# Side-chain recognition between a minibinder and ribonuclease VapC

The target was ribonuclease VapC from a Candidatus Saccharibacteria bacterium.

Target sequence: MMLLDTNAYTAIMLNKPQVVELIKSAHEIMLPIPVIAELKQGFILGSQLQRNEQYFADFLSQQHVIIANPVLETARISADISSYCRKRGRVLSHNDLWIAALAIEHDTRLVTYDRDFMALSDRLGDKLVLLDD

Starting binder sequence: MSEAELYFEAFLLAVKTNESFRAGDYEESAKALEEVKELAESYPEVSPLKKTYEKAKKQLEKLMQ

The two are predicted to dock like this:
């Protein structure tokens, strides 16, 4: 199971080799609601709304794509992560806290290009999949 | 190859078809479309593969206009 950050989804659509190879071996992919919200905002602000919405609709139609919805437990995990990072002099954005909380809640690999998640490297261990292409 | 892996591979090839064409890499675009076709023909009972191929082909035809 893989959970995608916003930049990982975008990298798929840009055909970036590392994320593309990872996705080809996937059995299930999880998209967090906070990621979907960021993508939708980016589509509206960008110049390719119709193309991006079509690709997104096609991706969501895949049978093995699951949407991760925040719940009360997600809020508790998000608060724990925020405290964990603050004790180490690190700050994650609100969206990154929710994304990491959902990855922990569902015991998934978190796939991202955002090095800010290194703030959780010890907490996530090998579940943090950082890409750099 | 699982059904999920076939779906994701076909999806990725369909995106590559269109994006390669937009980037002017016509050889890669044509190759990616042929690969989707070959997947659909190799697994005819996986009906979404044929739909993916037909949609990618139709989108490419629109880009060529």
């Amino acid at each position: 199971m893989m959970l995608l950050d916003t930049n990982a989804y975008t990298a798929i659509m840009l055909n970036k080799p590392q994320v593309v190879e990872l996705i080809k071996s996937a059995h299930e992919i999880m998209l967090p609601i906070p990621v979907i919200a960021e993508l939708k905002q980016g589509f509206i602000l960008g110049s390719q709304l119709q193309r991006n919405e079509q690709y997104f609709a096609d991706f969501l139609s895949q049978q093995h794509v699951i949407i991760a919805n925040p719940v009360l437990e997600t809020a508790r995990i998000s608060a724990d992560i925020s405290s964990y990072c603050r004790k180490r002099g690190r700050v994650l954005s609100h969206n990154d806290l929710w994304i990491a909380a959902l990855a922990i809640e569902h015991d998934t690999r978190l796939v991202t290009y955002d090095r800010d998640f290194m703030a959780l490297s010890d907490r996530l261990g090998d579940k943090l999949v950082l890409l750099d292409d | 190859m699982s059904e999920a892996e076939l779906y994701f591979e076909a999806f990725l090839l369909a995106v590559k078809t269109n994006e390669s064409f937009r980037a002017g890499d016509y050889e890669e675009s044509a190759k990616a479309l042929e690969e989707v076709k070959e997947l659909a023909e190799s697994y005819p009972e996986v009906s979404p593969l044929k739909k993916t191929y037909e949609k990618a082909k139709k989108q490419l035809e629109k880009l060529m206009q």

All structures here were predicted, and every judgement of binding rests on computed scoring of their interfaces rather than on measurement.

## The two ends of the binder's first helix

The variant p.Ser2Ala + p.Phe8Tyr was predicted to bind worse than the starting design, which remained the current lead. Binder Ser2, in a loop, had only grazed target His27, whereas Phe8 on helix 1 had nestled among target Ile23, Ala26, Ile29, Gln62, His64 and Val65. The variant could not be placed reliably. A hydroxyl may have suited that partly hydrophobic site poorly, although neither change was tested alone.

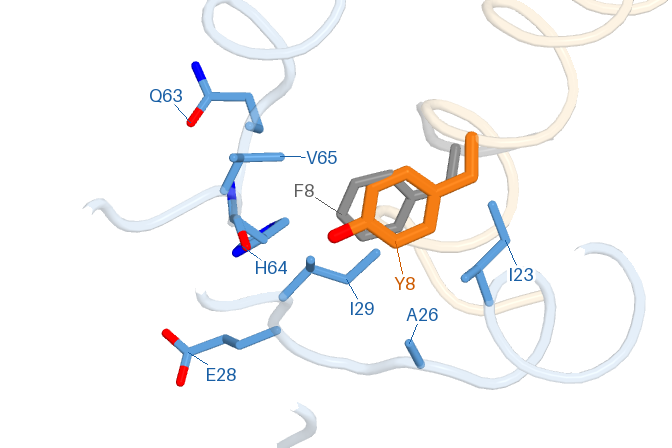
The p.Phe8Tyr change, with the old side chain in gray, the new one in orange and target residues, including Ile23, Ile29 and His64, in blue. Here and below, any dashes link polar atoms that lie close in one sampled model; some don't hold up in repeat predictions, and the text doesn't count them.

With p.Glu3Lys + p.Asn18Gln, the binder was predicted to bind far more tightly, and both changes passed into the current lead. Binder Glu3 had brushed target Gln63 and His64, and Lys3 found no lasting partner. Binder Asn18 had scarcely reached target Tyr55, but Gln18, longer by a methylene, lay against that ring and hydrogen-bonded to target Gln54. The extra reach offers a plausible explanation, though the charge reversal at position 3 may also have contributed.

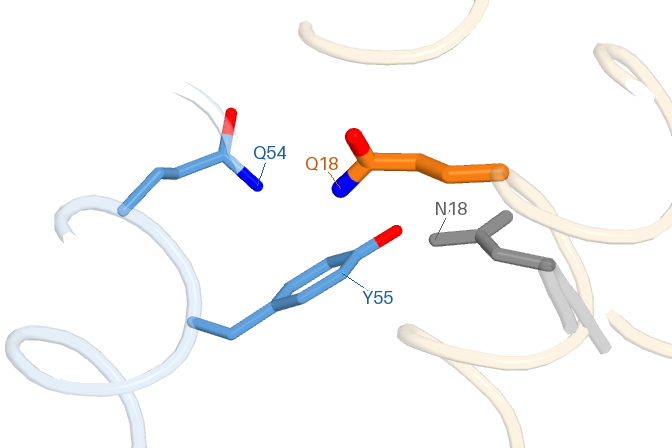
The p.Asn18Gln change beside target Gln54 and Tyr55.

The pair p.Arg22Tyr + p.Gln59Arg was superior by the score and was also carried forward. Binder Arg22 had hydrogen-bonded to target Tyr55 but pressed its positive charge against target Arg51; Tyr22 lost the bond and kept the packing without the like charge. On helix 3, binder Arg59 preserved the glutamine's contact with target Gln54 and replaced its hydrogen bond to target Asp58 with a salt bridge. Either improvement in charge matching could have mattered.

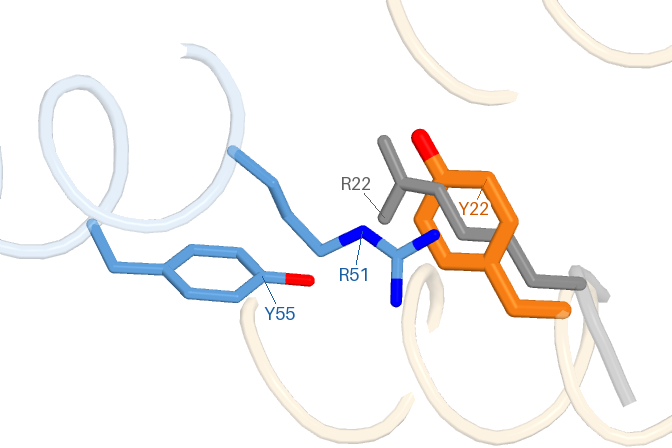
The p.Arg22Tyr change beside target Arg51 and Tyr55.

Combining p.Ala4Gly + p.Tyr22Glu was expected to hurt greatly. Binder Ala4 had rested on target His64, which Gly4 hardly touched, and glycine also tends to loosen helices. Binder Glu22 exchanged the ring's packing on target Arg51 for a salt bridge, while binder Glu19 gained packing on the same arginine. These gains apparently did not offset the losses.

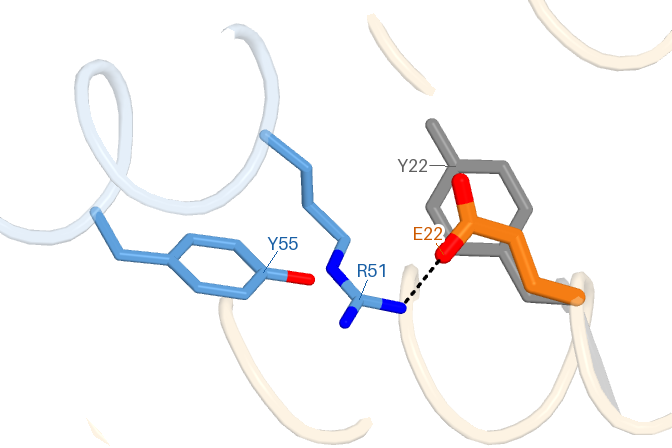
The p.Tyr22Glu change with target Arg51 and Tyr55.

The variant p.Phe8Tyr + p.Glu19Gln was much less likely to bind, by the model. In the current lead, binder Phe8 lay against target Ile12, Val20, Ile23 and Lys24, with a backbone hydrogen bond to Gln62. Tyr8 instead met target Ala26, Ile29 and Gln62 and bonded to the His64 backbone, while binder Leu12 picked up target Lys24. Binder Gln19 still leaned on target Tyr55, but traded the glutamate's hydrogen bond to it and salt bridge to target Arg51 for a bond to the backbone of target Met13. The displaced ring, the missing charge or both could have been responsible.

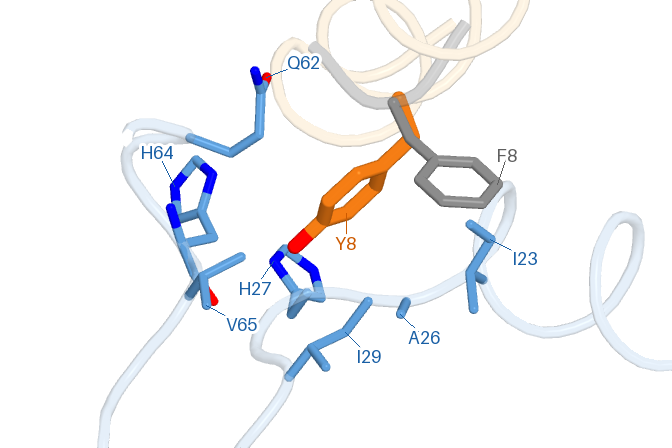
The p.Phe8Tyr change among target residues including Ala26, Ile29, Gln62 and His64.

## Around target Arg51 and Tyr55

For p.Gln18Arg + p.Tyr22Phe, the prediction was weaker binding. Binder Arg18 still hydrogen-bonded to target Gln54 and lay on Tyr55, and binder Phe22 still rested against target Arg51. The contacts therefore did not explain the decline.

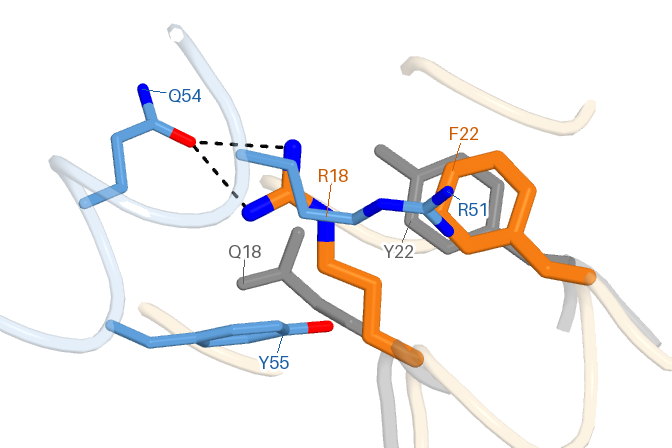
The changes p.Gln18Arg + p.Tyr22Phe with target Arg51, Gln54 and Tyr55.

The single change p.Val15Pro was far inferior by the score. Binder Val15 had sat against target Tyr55, and with proline there was no dependable model of the complex. Proline lacks the amide hydrogen that a helix needs, so it probably distorted the middle of the main binding helix.

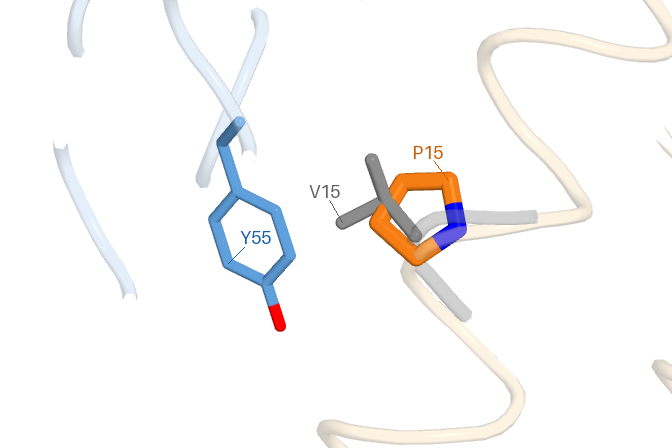
The p.Val15Pro change next to target Tyr55.

A binder carrying p.Ala4Ser + p.Tyr22Arg was predicted to bind much worse. Its Ser4 stayed on target His64 and added a hydrogen bond to the backbone of target Ala26. Binder Arg22 recovered its bond to target Tyr55 but again brought positive charge close to target Arg51, and binder Gln18 lost its packing on Tyr55. Repulsion and lost packing may have outweighed the new hydrogen bonds.

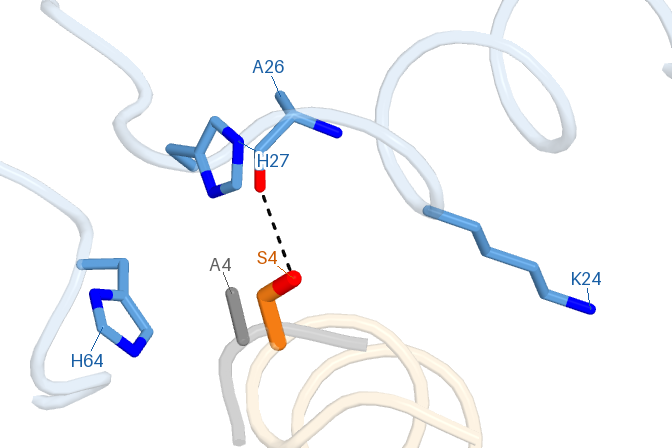
The p.Ala4Ser change near target Lys24, Ala26, His27 and His64.

On its own, p.Val15Asp was expected to hurt severely. No trustworthy binding arrangement emerged once the binder's valine, which had touched target Tyr55, became a carboxylate. Stripping water from a charged group is costly, which suggests that this position needed a nonpolar side chain as well as a regular backbone.

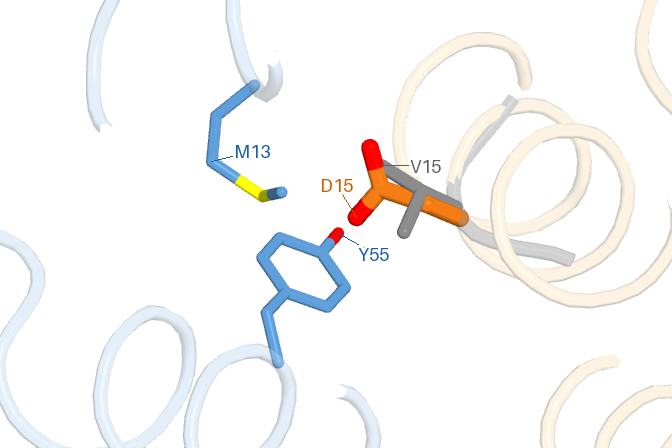
The p.Val15Asp change, overlaid on the earlier design's pose, with target Met13 and Tyr55.

Tested alone, p.Tyr22Glu was predicted to bind far more weakly. Binder Glu22 again formed a salt bridge with target Arg51 in place of the tyrosine's packing, so this change could have sufficed for the earlier decline alongside p.Ala4Gly. Since binder Glu19 already paired with Arg51, an aromatic surface may have offered that arginine more than another acid did.

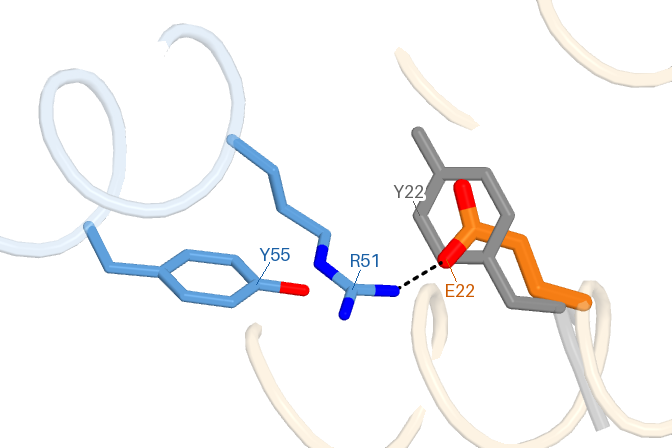
The p.Tyr22Glu change facing target Arg51 and Tyr55.

By the model, p.Glu19Tyr left the binder much less likely to bind. Binder Glu19 had joined a salt bridge with target Arg51 to hydrogen bonding and packing with target Tyr55. The variant had no well-defined position on the target, perhaps because a bulky neutral ring could not perform those roles together.

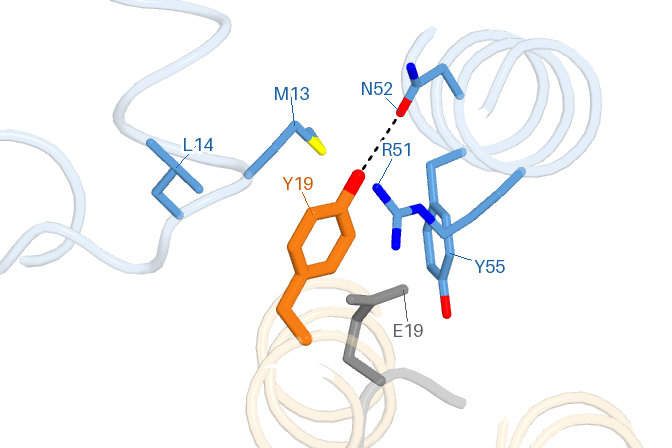
The p.Glu19Tyr change among target residues including Met13, Arg51 and Tyr55.

## Polar contacts along the helix

The variant p.Glu5Met + p.Glu9Gln was inferior to the current lead by the score. Binder Met5 lay against target Lys24 as Glu5 had, but Gln9 gave up the Glu9 salt bridge to that lysine and made no stable contact. The lost ion pair is the likelier cause, though the changes were not separated.

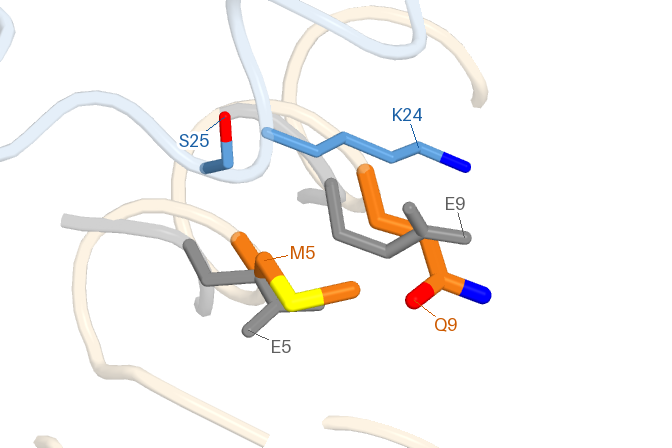
The changes p.Glu5Met + p.Glu9Gln beside target Lys24 and Ser25.

Far weaker binding was predicted for p.Glu19Ile + p.Arg59Lys. Binder Glu19 and Arg59 had formed salt bridges with target Arg51 and Asp58, respectively, and the variant's placement was too uncertain to assign contacts. Lysine conserved its charge whereas isoleucine did not, so suspicion falls mainly, without proof, on position 19.

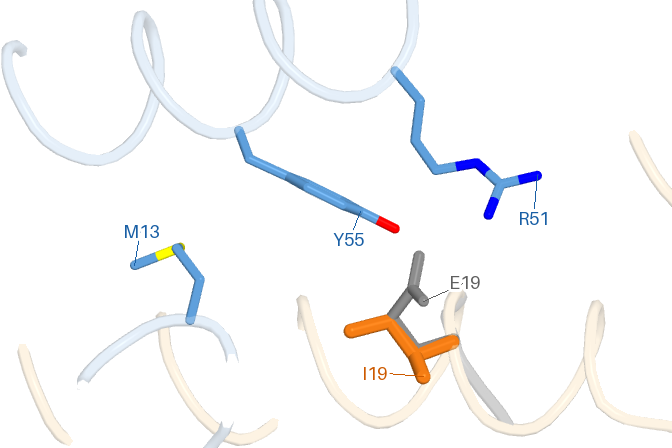
The p.Glu19Ile change, overlaid on the earlier design's pose, with target Met13, Arg51 and Tyr55.

Together, p.Glu5Asp + p.Glu19Pro were expected to hurt a great deal. Aspartate shortened the binder side chain that had reached target Lys24, while proline removed the carboxylate serving target Arg51 and Tyr55 and may have bent the helix. No convincing complex was obtained to distinguish these effects.

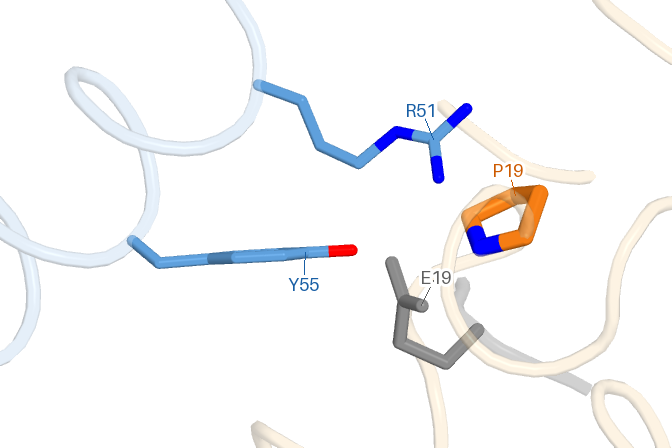
The p.Glu19Pro change, overlaid on the earlier design's pose, with target Arg51 and Tyr55.

The combination p.Ala4Tyr + p.Gln18Trp proved far inferior by the score. Binder Tyr4 reached target His27 as well as His64. Binder Trp18 kept target Tyr55 and added Asp58, but forfeited the hydrogen bond to Gln54. That loss need not have been decisive, as the large rings may also have been hard to accommodate.

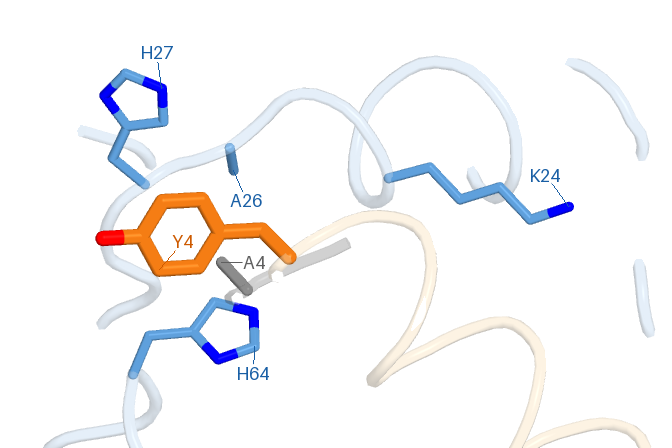
The p.Ala4Tyr change near target Lys24, Ala26, His27 and His64.

With p.Gln18Ile + p.Tyr22Lys, the binder was predicted to bind much worse. Its orientation on the target could not be settled. Isoleucine had no group to reproduce the Gln18 hydrogen bond to target Gln54, and lysine replaced the ring that had lain on target Arg51 with a positive charge. Repulsion there would agree with the behaviour of the Arg22 designs.

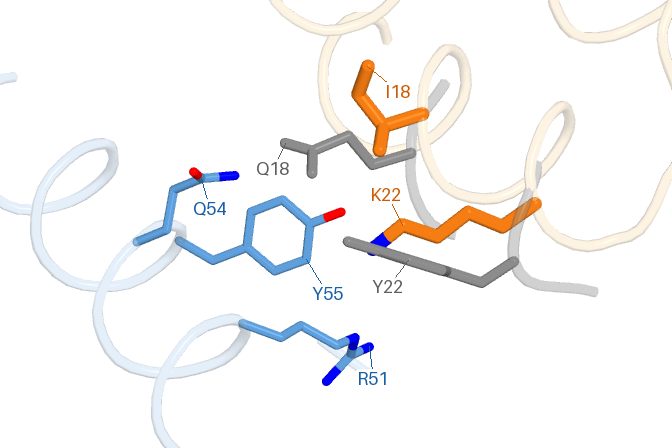
The changes p.Gln18Ile + p.Tyr22Lys with target Arg51, Gln54 and Tyr55.

## Between target Ile23 and His64

The change p.Phe8Leu was predicted to bind better, and this variant became the current lead. Binder Leu8 retained packing on target Ile23 and Lys24 and the backbone hydrogen bond to Gln62, but no longer reached target Ile12 or Val20. No new contact explained the gain; the smaller, helix-favoring hydrophobic residue may simply have fitted more easily.

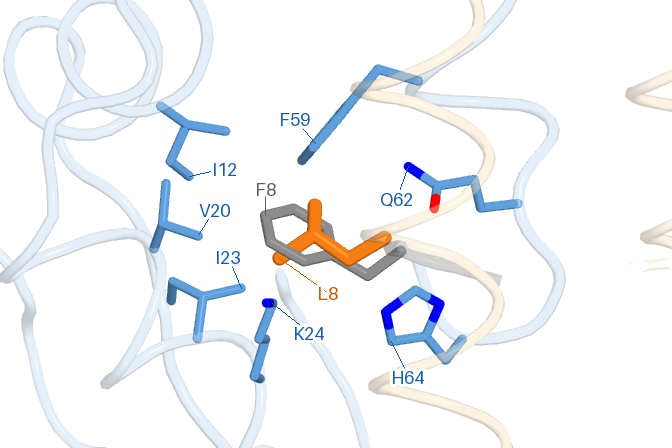
The p.Phe8Leu change among target residues including Ile12, Val20, Ile23, Lys24 and Gln62.

Against this lead, p.Ala4Ser + p.Leu8Gln was far less likely to bind, by the model. Binder Ala4 had touched target His64, and Leu8 target Ile23 and Lys24, but the polar replacements yielded no reliable complex. Glutamine is close to leucine in size, so lost hydrophobicity is a reasonable inference, although Ser4 may have shared the blame.

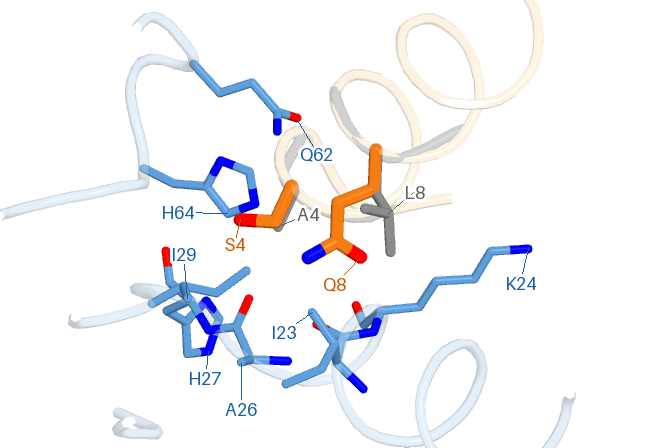
The changes p.Ala4Ser + p.Leu8Gln, overlaid on the earlier design's pose, with target residues including Ile23, Lys24, Gln62 and His64.

The variant p.Tyr7Trp + p.Gln18Ile was predicted to bind about equally well, and the current lead was retained. Binder Trp7 gave up the tyrosine's hydrogen bond and packing with target Gln63, kept His64 and gained Phe59 and Gln62. Binder Ile18 stayed on target Tyr55 without bonding to Gln54. Elsewhere, binder Leu12 gained target Ile12, while the Leu8 backbone bond and Phe11 packing to target Gln62 disappeared. Gains and losses may have cancelled, and the Gln54 bond appeared dispensable in this setting.

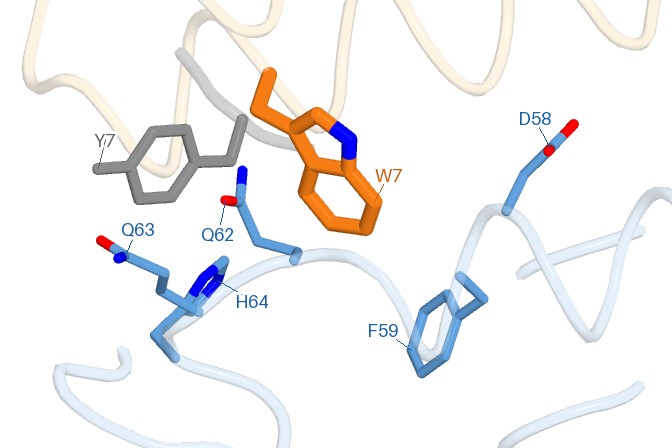
The p.Tyr7Trp change near target Asp58, Phe59, Gln62, Gln63 and His64.

## The interface as a whole

The best design carried p.Glu3Lys + p.Phe8Leu + p.Asn18Gln + p.Arg22Tyr + p.Gln59Arg. It was predicted to bind far better than the starting design, through a confidently modelled interface.

Final binder sequence: MSKAELYLEAFLLAVKTQESFYAGDYEESAKALEEVKELAESYPEVSPLKKTYEKAKKRLEKLMQ

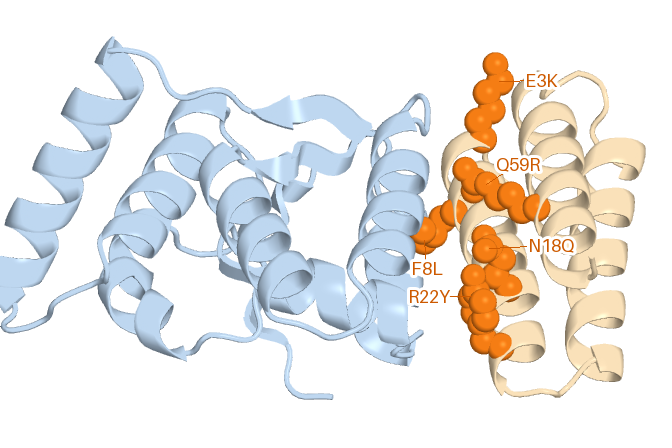
The whole final complex, with the target in pale blue, the binder in pale orange and side chains that differ from the start as orange spheres.

The predictions favored a first helix with a nonpolar centre: binder Leu8 against target Ile23 and Lys24, and Val15 against target Met13 and Tyr55. Between them, binder Phe11 lay on target residues including Met13 and Phe59, and Leu12 on target Val20, though neither was varied. Near target His64, the binder kept a small Ala4 and an aromatic residue at position 7.

Around this centre, the favored design matched charges, pairing binder Glu9 with target Lys24, Glu19 with target Arg51, and binder Lys55 and Arg59 with target Asp58. Glutamine at binder position 18 reached target Gln54 and Tyr55, although isoleucine was tolerated alongside Trp7. At binder position 22, tyrosine was preferred even over a salt-bridging glutamate.

The predictions argued against proline within the binding helix, a charge at binder position 15 or 22, and replacement of Glu19. On the weaker evidence of paired changes, they also disfavored polar groups at position 8 and loss of the acid at position 9.